The target is a homing endonuclease LAGLIDADG domain-containing protein from an Omnitrophica bacterium.

Target sequence: MDKLLCSLPKIPQERFNHFIRGYFDGDGCVSYGFYRRRGRNKKTFTISTYFISSSKEFLDNISKKLNAYIDVGLGCISKHTGNHKLSHSKNGAIKLTHYMYKNIKSGLFLERKYKKFQEIFKILAQAQK

Starting nanobody, numbered sequentially along the chain: QVQLVESGGGSVQAGGSLRLSCAASGNTSSINTLGWFRQAPGKEREGVAALLRYFGVTYYADSVKGRFTVSLDNAKNTVYLQMNSLKPEDTALYYCAAAREFPIGDPYDPSEYDYWGQGTQVTVSA

Predicted complex (target, then binder):
Amino acid sequence: MDKLLCSLPKIPQERFNHFIRGYFDGDGCVSYGFYRRRGRNKKTFTISTYFISSSKEFLDNISKKLNAYIDVGLGCISKHTGNHKLSHSKNGAIKLTHYMYKNIKSGLFLERKYKKFQEIFKILAQAQK
Amino acid sequence: QVQLVESGGGSVQAGGSLRLSCAASGNTSSINTLGWFRQAPGKEREGVAALLRYFGVTYYADSVKGRFTVSLDNAKNTVYLQMNSLKPEDTALYYCAAAREFPIGDPYDPSEYDYWGQGTQVTVSA
Repeated sequence: MDKLLCSLPKIPQERFNHFIRGYFDGDGCVSYGFYRRRGRNKKTFTISTYFISSSKEFLDNISKKLNAYIDVGLGCISKHTGNHKLSHSKNGAIKLTHYMYKNIKSGLFLERKYKKFQEIFKILAQAQK
Repeated sequence: QVQLVESGGGSVQAGGSLRLSCAASGNTSSINTLGWFRQAPGKEREGVAALLRYFGVTYYADSVKGRFTVSLDNAKNTVYLQMNSLKPEDTALYYCAAAREFPIGDPYDPSEYDYWGQGTQVTVSA
């Protein structure tokens, strides 16, 4: 069991985004919101994504492959009780999101997270105007 | 390695309709975002509409919302802009644009787009 969680399966590069989306659907999360910078009346939109695993090595391998394939940066791996998180923020999170949903077909993704990303992209476009 | 060819421009009286087409060819599998831009004489190029290919999200400039509709035919690699209730202010050279799979933060920003068509003229007379 732990060996399967510690190692990446061998997946062709052109299908790796589908693997990452499947993992994100099960053990990933997206966070977004608005926060106010000191001295400003307008709130700033923020976005981040994370993956969770009990294996730091597994997340480290994901981080390296994602950076090699789509240049999102290595992200940040942080320790939490019993788990580790691989996080990407703002531009890296946006790049990763587009990568995960490239060439999707109906029924091969978790609808709740897909709809959440649709909402985020509408909010993001408004925040940049 | 992507070519975009617009068609469907022309002259129409105010209140009329036109449908622009943009046929994409070449390495189209790398395209995540499709957009329509326009440039009137003496003005900066502005975003009109955009579509996220895999999310199905559409964006419209406030000036065209409710009158213009962007759509995509994936089988033909063709994006359309249906323009209804046209006004003289819609007179411009209209460009099709496409962006590769890296992130699009602002679908109205021309600098986010990698490929451009030659443009097709739309003229709306009063």

All structures and binding outcomes here are computed predictions, not measurements.

The first candidate changes Glu101 to Leu and Pro103 to Ile in the nanobody's CDR3 loop. Glu101 forms a salt bridge with target Lys102, and Pro103 rests against target His98. The modelled interaction gets much weaker, with no reliable binding arrangement. Losing both a charge pair and proline's backbone rigidity may be responsible.

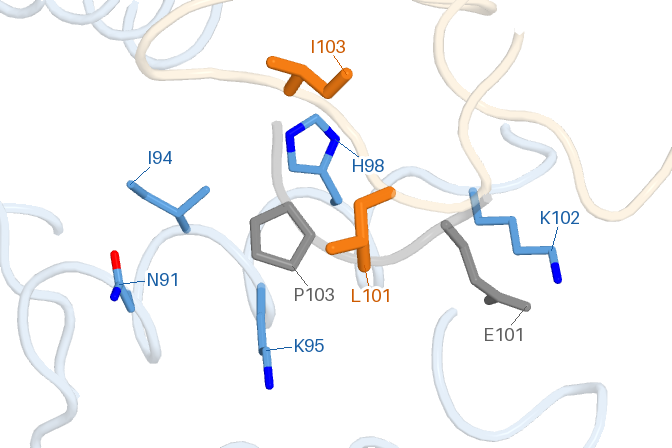
Glu101 to Leu and Pro103 to Ile overlaid near target His98 and Lys102, with old side chains gray, new ones orange and target residues blue. Here and below, any dashes link polar atoms that lie close in one sampled model; some don't hold up in repeat predictions, and the text doesn't count them.

Next come Pro103 to Leu and Pro107 to Glu, replacing the prolines that touch target His98 and Ala125. The result is a large predicted loss, and the nanobody's placement becomes uncertain. The loop may need these rings to hold its shape.

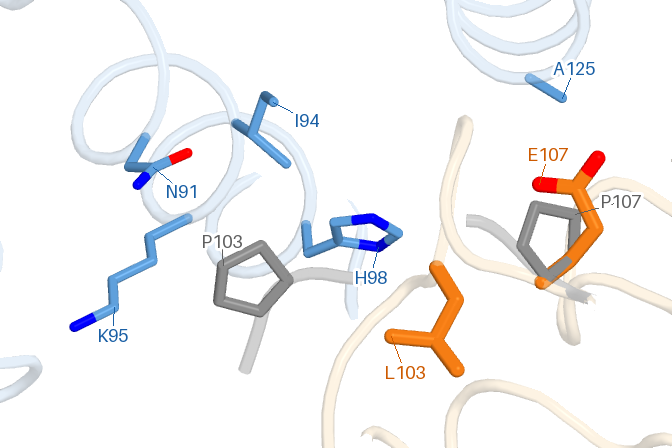
Pro103 to Leu and Pro107 to Glu overlaid near target His98 and Ala125.

Ser29 to Trp in CDR1 is paired with Tyr59 to Glu in CDR2. Ser29 grazes target Lys102, while Tyr59 lies against target Phe121 and Ala125 and hydrogen-bonds to the Phe121 backbone. This candidate comes out far behind in the prediction, without a dependable pose. A carboxylate probably suits that nonpolar patch poorly, though the bulky tryptophan could also interfere.

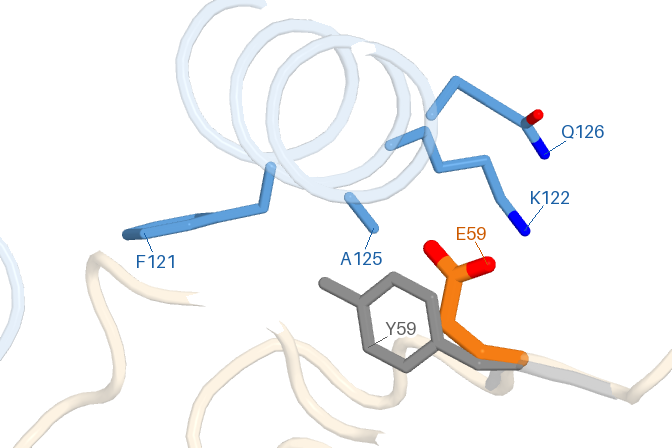
Tyr59 to Glu overlaid near target Phe121 and Ala125.

Another candidate combines Tyr59 to Met with Pro103 to Trp, at the contacts with target Phe121, Ala125 and His98. The predicted loss is large, and no clear pose emerges. Methionine is nonpolar but lacks tyrosine's ring and hydroxyl, and tryptophan may crowd the loop.

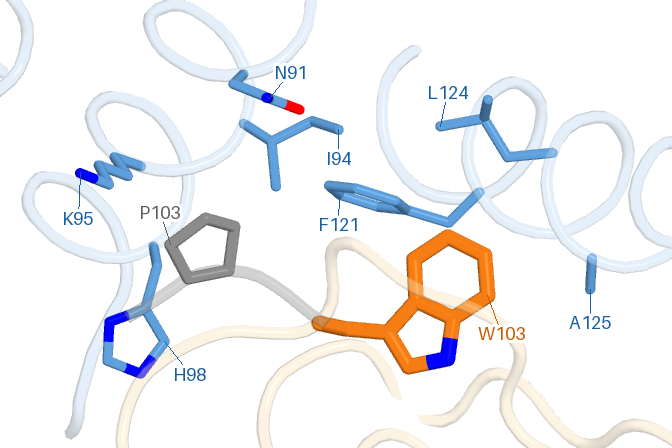
Pro103 to Trp near target Ile94, His98 and Phe121.

Phe55 to Leu comes with Pro103 to Leu. Pro103 touches target His98, and CDR2's Phe55 nestles among the target's Thr97, His98, Tyr101, Tyr114, Phe117, Gln118 and Phe121, its backbone hydrogen-bonding to Tyr114 and Gln118. The modelled interaction gets weaker. The nanobody shifts, putting Leu55 against target Ile94 and Leu124, while the Leu103 backbone bonds to His98. Leucine may fill the aromatic pocket too poorly to anchor the original pose.

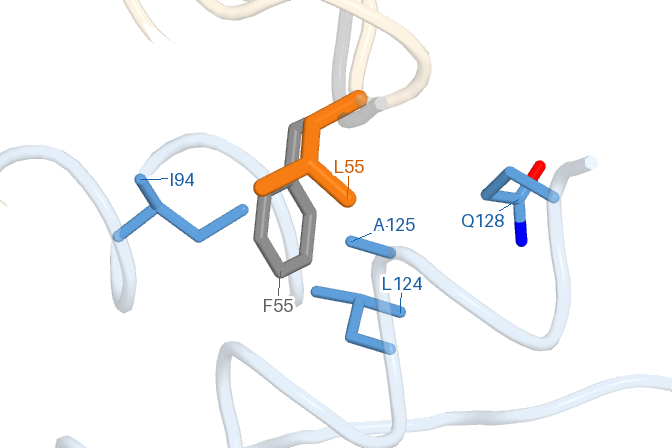
Phe55 to Leu near target Ile94 and Leu124, with the old binder overlaid on the new pose.

In CDR3, Phe102 to Met and Pro107 to Thr replace residues touching the target's Ile70 and Lys95, and its Ala125, respectively. The pair comes out behind in the prediction. Met102 reaches target Ile94, His98 and Phe121, and Thr107 hydrogen-bonds to target Gln128. However, nanobody Phe55 loses its hold on His98 and its bond to target Tyr114, which may outweigh the additions.

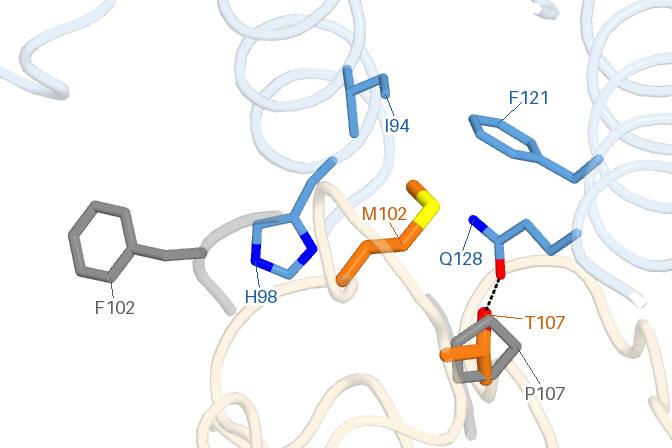
Phe102 to Met and Pro107 to Thr near target Ile94, His98, Phe121 and Gln128, with the old binder overlaid.

The next mutations are Tyr54 to Asp in CDR2 and Gly105 to Asn in CDR3. Tyr54 lies along target Tyr101, Lys102 and Asn103, hydrogen-bonding to Asn103 and, through its backbone, to target Tyr114. Gly105 only brushes target Leu124 and Gln128. Predicted binding gets much weaker, leaving no trustworthy pose. Aspartate is probably too short to replace the ring, and the loop may also miss glycine's flexibility.

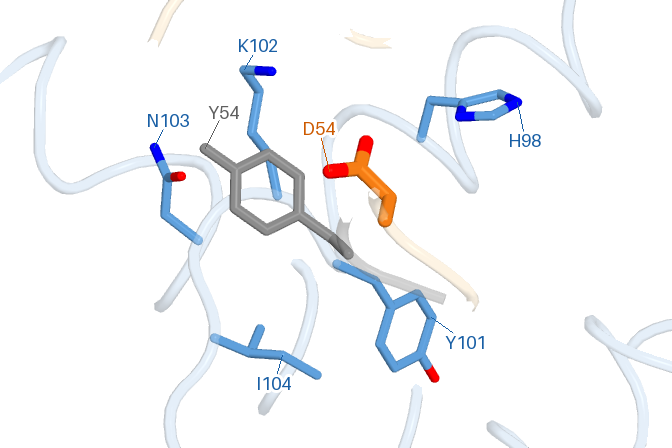
Tyr54 to Asp near target Tyr101, Lys102 and Asn103.

Val57 to Ile and Tyr108 to Leu alter a CDR2 contact with target Gln118 and Lys122 and a CDR3 contact with target Lys129. This is a predicted loss. The pose changes, moving Ile57 to target Asn91, Ile94 and Lys95, and Leu108 finds no lasting partner. Valine's site may have little spare room.

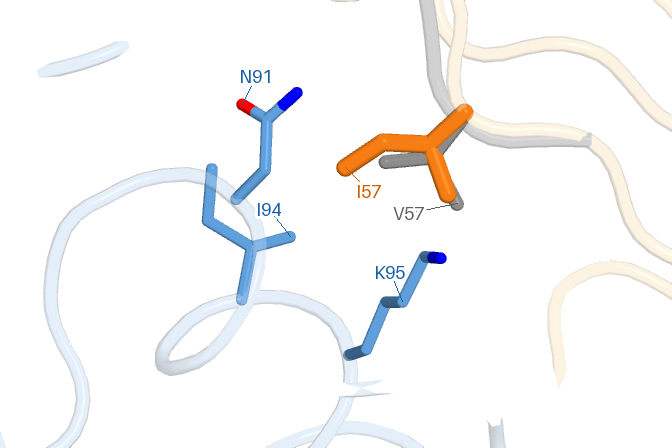
Val57 to Ile near target Asn91, Ile94 and Lys95, with the old binder overlaid on the new pose.

Asn32 to Asp in CDR1 and Pro103 to Asp change two neighbors of target His98, the first only lightly touching it. The candidate falls far behind in the prediction and has no settled placement. Burying two negative charges could be costly, as could losing the proline.

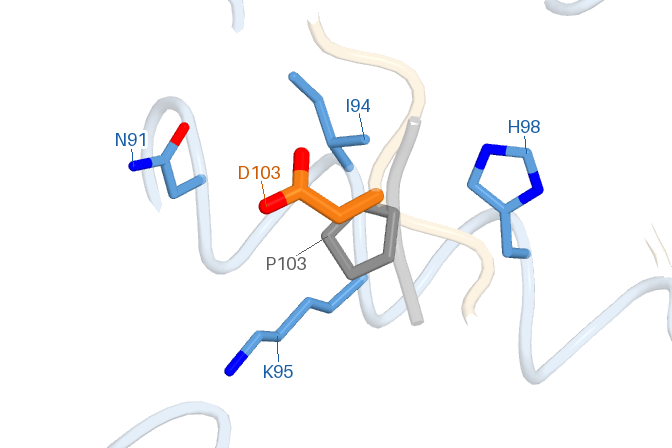
Pro103 to Asp overlaid near target Ile94, Lys95 and His98.

Val57 to Leu, at target Gln118 and Lys122, is tried with Pro103 to Tyr, at target His98. The modelled interaction gets much weaker, and the pose is unresolved. Both side chains grow, so crowding is plausible.

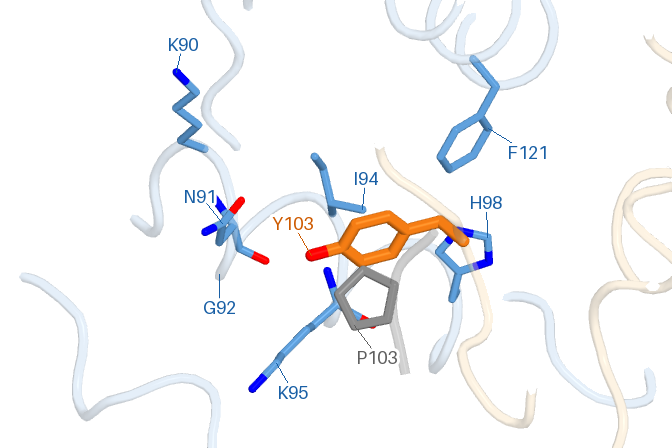
Pro103 to Tyr overlaid near target Asn91, Ile94 and His98.

Phe102 to Ala and Tyr108 to Leu remove the CDR3 rings that meet target Ile70, Lys95 and Lys129. The modelled interaction gets stronger, making this the best design so far, and both mutations carry forward. Ala102 sits against target His98, while Leu108 makes no steady contact. A smaller residue at 102 may let the loop settle closer, though neither mutation is tested alone.

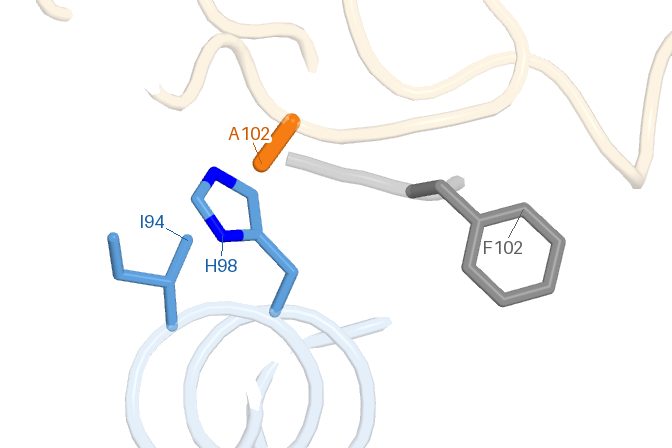
Phe102 to Ala near target Ile94 and His98, with the old binder overlaid.

On that background, Leu52 to Phe and Val57 to Leu enlarge CDR2 residues touching the target's Phe121, and its Gln118 and Lys122, respectively. A large predicted loss follows, with no convincing pose. As in the other candidates that enlarge Val57, the extra bulk may not fit.

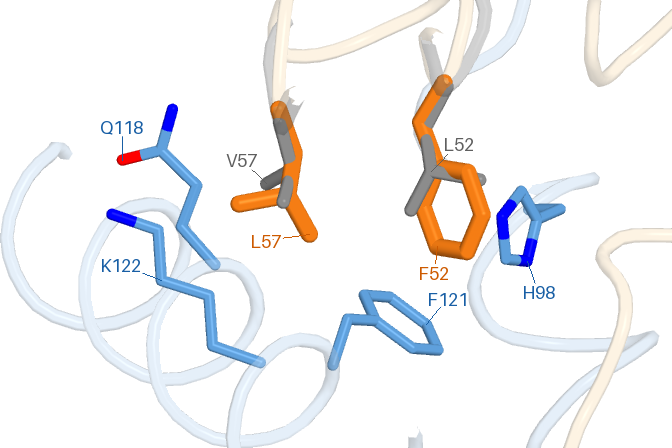
Leu52 to Phe and Val57 to Leu overlaid near target Gln118, Phe121 and Lys122.

Phe55 to Tyr adds a hydroxyl in the pocket lined by target Tyr101, Phe117 and Phe121, while Tyr59 to Glu replaces the residue touching target Ala125 and the Phe121 backbone. The candidate lands far behind in the prediction, its placement uncertain. A buried hydroxyl may be unwelcome, but Glu59 also appeared in an earlier large loss and could be the cause.

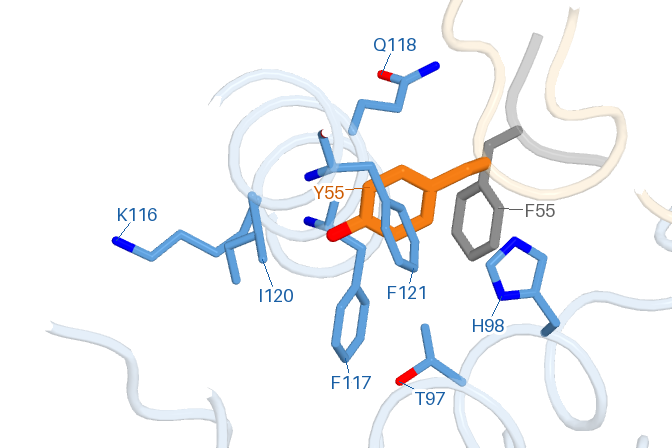
Phe55 to Tyr overlaid near target Thr97, Phe117 and Phe121.

Ser30 to Asn and Thr33 to Ala change CDR1 residues with no steady target contact. This comes out ahead in the prediction, and both join the best design so far. Asn30 hydrogen-bonds to target Lys102, while Ala33 still has no regular partner. Asparagine's longer reach may explain the gain, although Ala33 could help by shaping the loop.

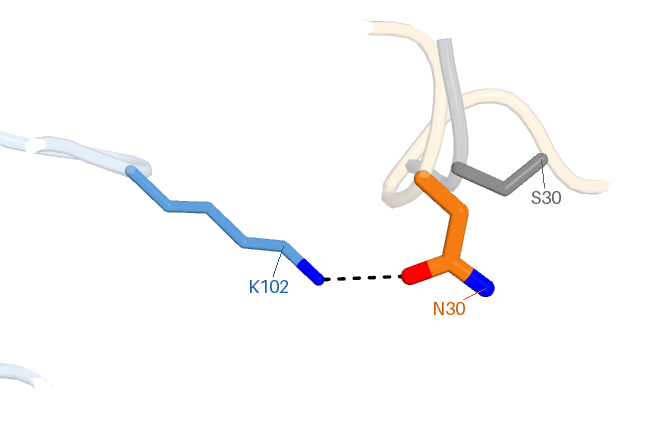
Ser30 to Asn beside target Lys102.

Tyr54 to Asn is combined with Pro103 to Tyr. Tyr54 still spans target Tyr101 through Asn103, whereas Pro103 now only skims target Ile94. The modelled interaction gets weaker. Asn54 keeps the Tyr101 contact and the backbone bond to target Tyr114 but loses Lys102 and Asn103, and nanobody Ser29 loses its backbone bond to Lys102. Tyr103 meets target Asn91, Ile94 and Gln128, apparently without compensating.

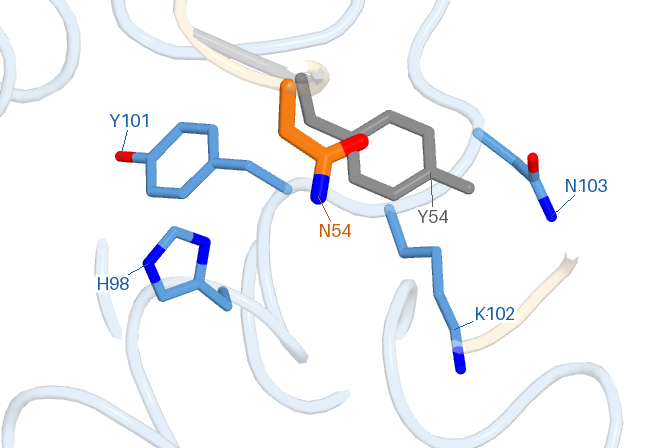
Tyr54 to Asn near target Tyr101, Lys102 and Asn103.

Pro103 to Tyr and Gly105 to Val replace light touches on target Ile94 and Gln128. The predicted loss is large. Tyr103 contacts target Asn91, Ile94, Lys95 and His98, and Val105 presses on Gln128. Yet nanobody Ser29 lets go of target Lys102, and Tyr54 of target Asn103, suggesting that a bulkier CDR3 pries the other loops away.

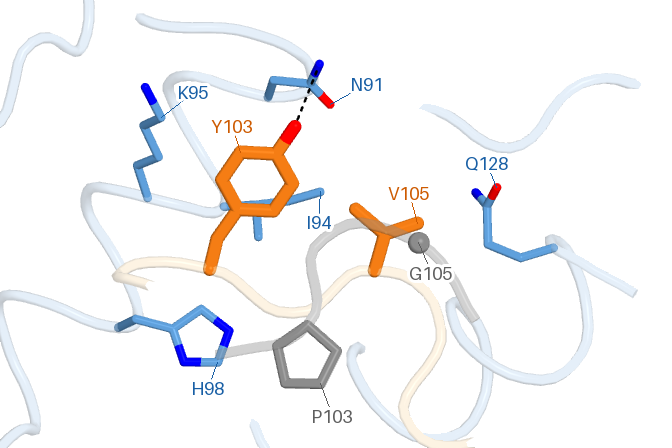
Pro103 to Tyr and Gly105 to Val near target Asn91, Ile94 and Gln128, with the old binder overlaid.

Also in CDR3, Arg100 to Val changes a residue with no steady contact, and Asp106 to Tyr one that grazes target Gln128. The prediction is about level, so neither is kept. Tyr106 rests on target Lys129, and the backbones of Tyr106 and nanobody Ile104 bond to Gln128. Nanobody Glu101 loses the salt bridge it now makes with target Lys95, perhaps cancelling those additions.

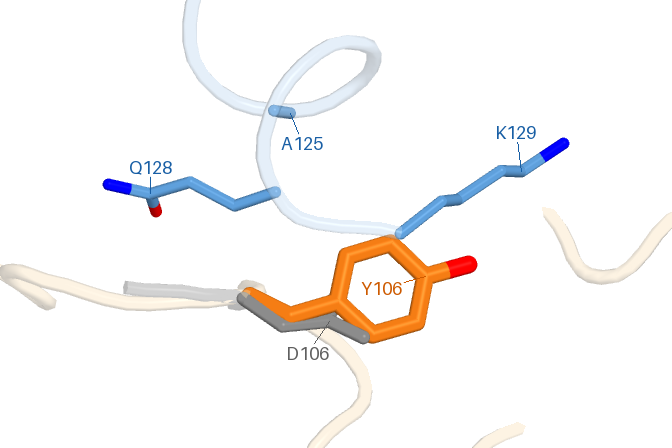
Asp106 to Tyr near target Gln128 and Lys129.

Pro103 to Tyr and Asp106 to Tyr put rings where the nanobody brushes target Ile94 and Gln128. The modelled interaction gets much weaker. Tyr106 lies against target Ala125, Gln128 and Lys129, but Tyr103 hardly engages, and the Ser29 link to target Lys102 and the Tyr54 link to target Asn103 disappear again. Since the previous candidate tolerated Tyr106, Tyr103 is the likelier cause.

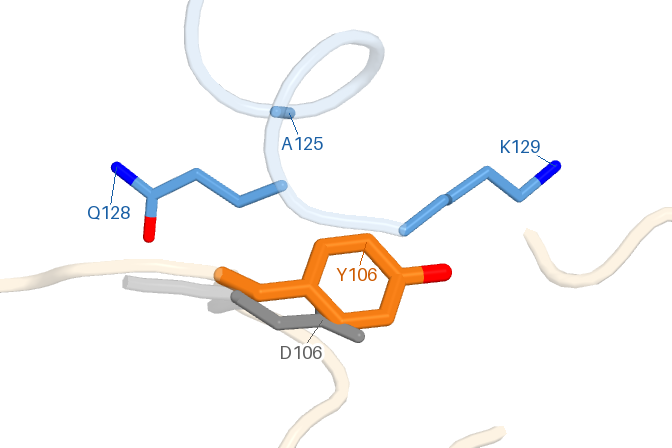
Asp106 to Tyr near target Ala125, Gln128 and Lys129.

The best design overall carries Ser30 to Asn, Thr33 to Ala, Phe102 to Ala and Tyr108 to Leu. It comes out far ahead of the start in the prediction, with a moderately confident interface.

Final sequence: QVQLVESGGGSVQAGGSLRLSCAASGNTSNINALGWFRQAPGKEREGVAALLRYFGVTYYADSVKGRFTVSLDNAKNTVYLQMNSLKPEDTALYYCAAAREAPIGDPLDPSEYDYWGQGTQVTVSA

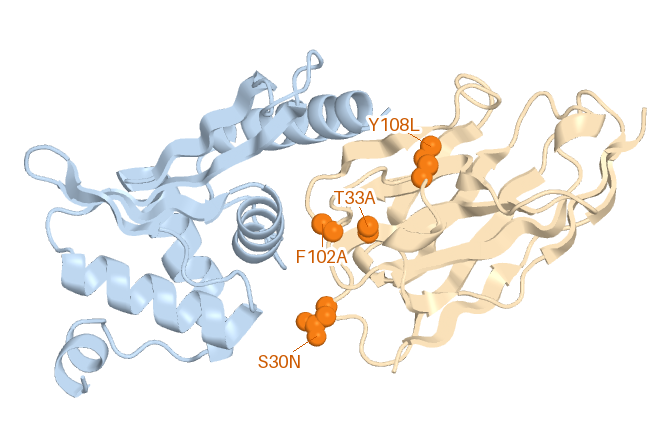
The final complex, with the target pale blue, the nanobody pale orange and mutated side chains as orange spheres.

For this target, the predictions favor an intact CDR2: Phe55 in the aromatic pocket between helices, Tyr54 reaching target Asn103, and Tyr59 bonding to the target Phe121 backbone. Beside them, Leu52 and Val57 appear best kept nonpolar and no larger. At the edges, the favored design offers target Lys102 hydrogen bonds from Ser29 and Asn30, pairs Glu101 with target Lys95, and sets a small Ala102 against target His98.

Because mutations came in pairs, these individual preferences are inferences. Still, every candidate replacing Pro103 or Pro107 is a predicted loss. The predictions favor keeping those prolines, avoiding acids in place of the CDR2 tyrosines, and passing up extra CDR3 contacts that loosen the other loops' hold.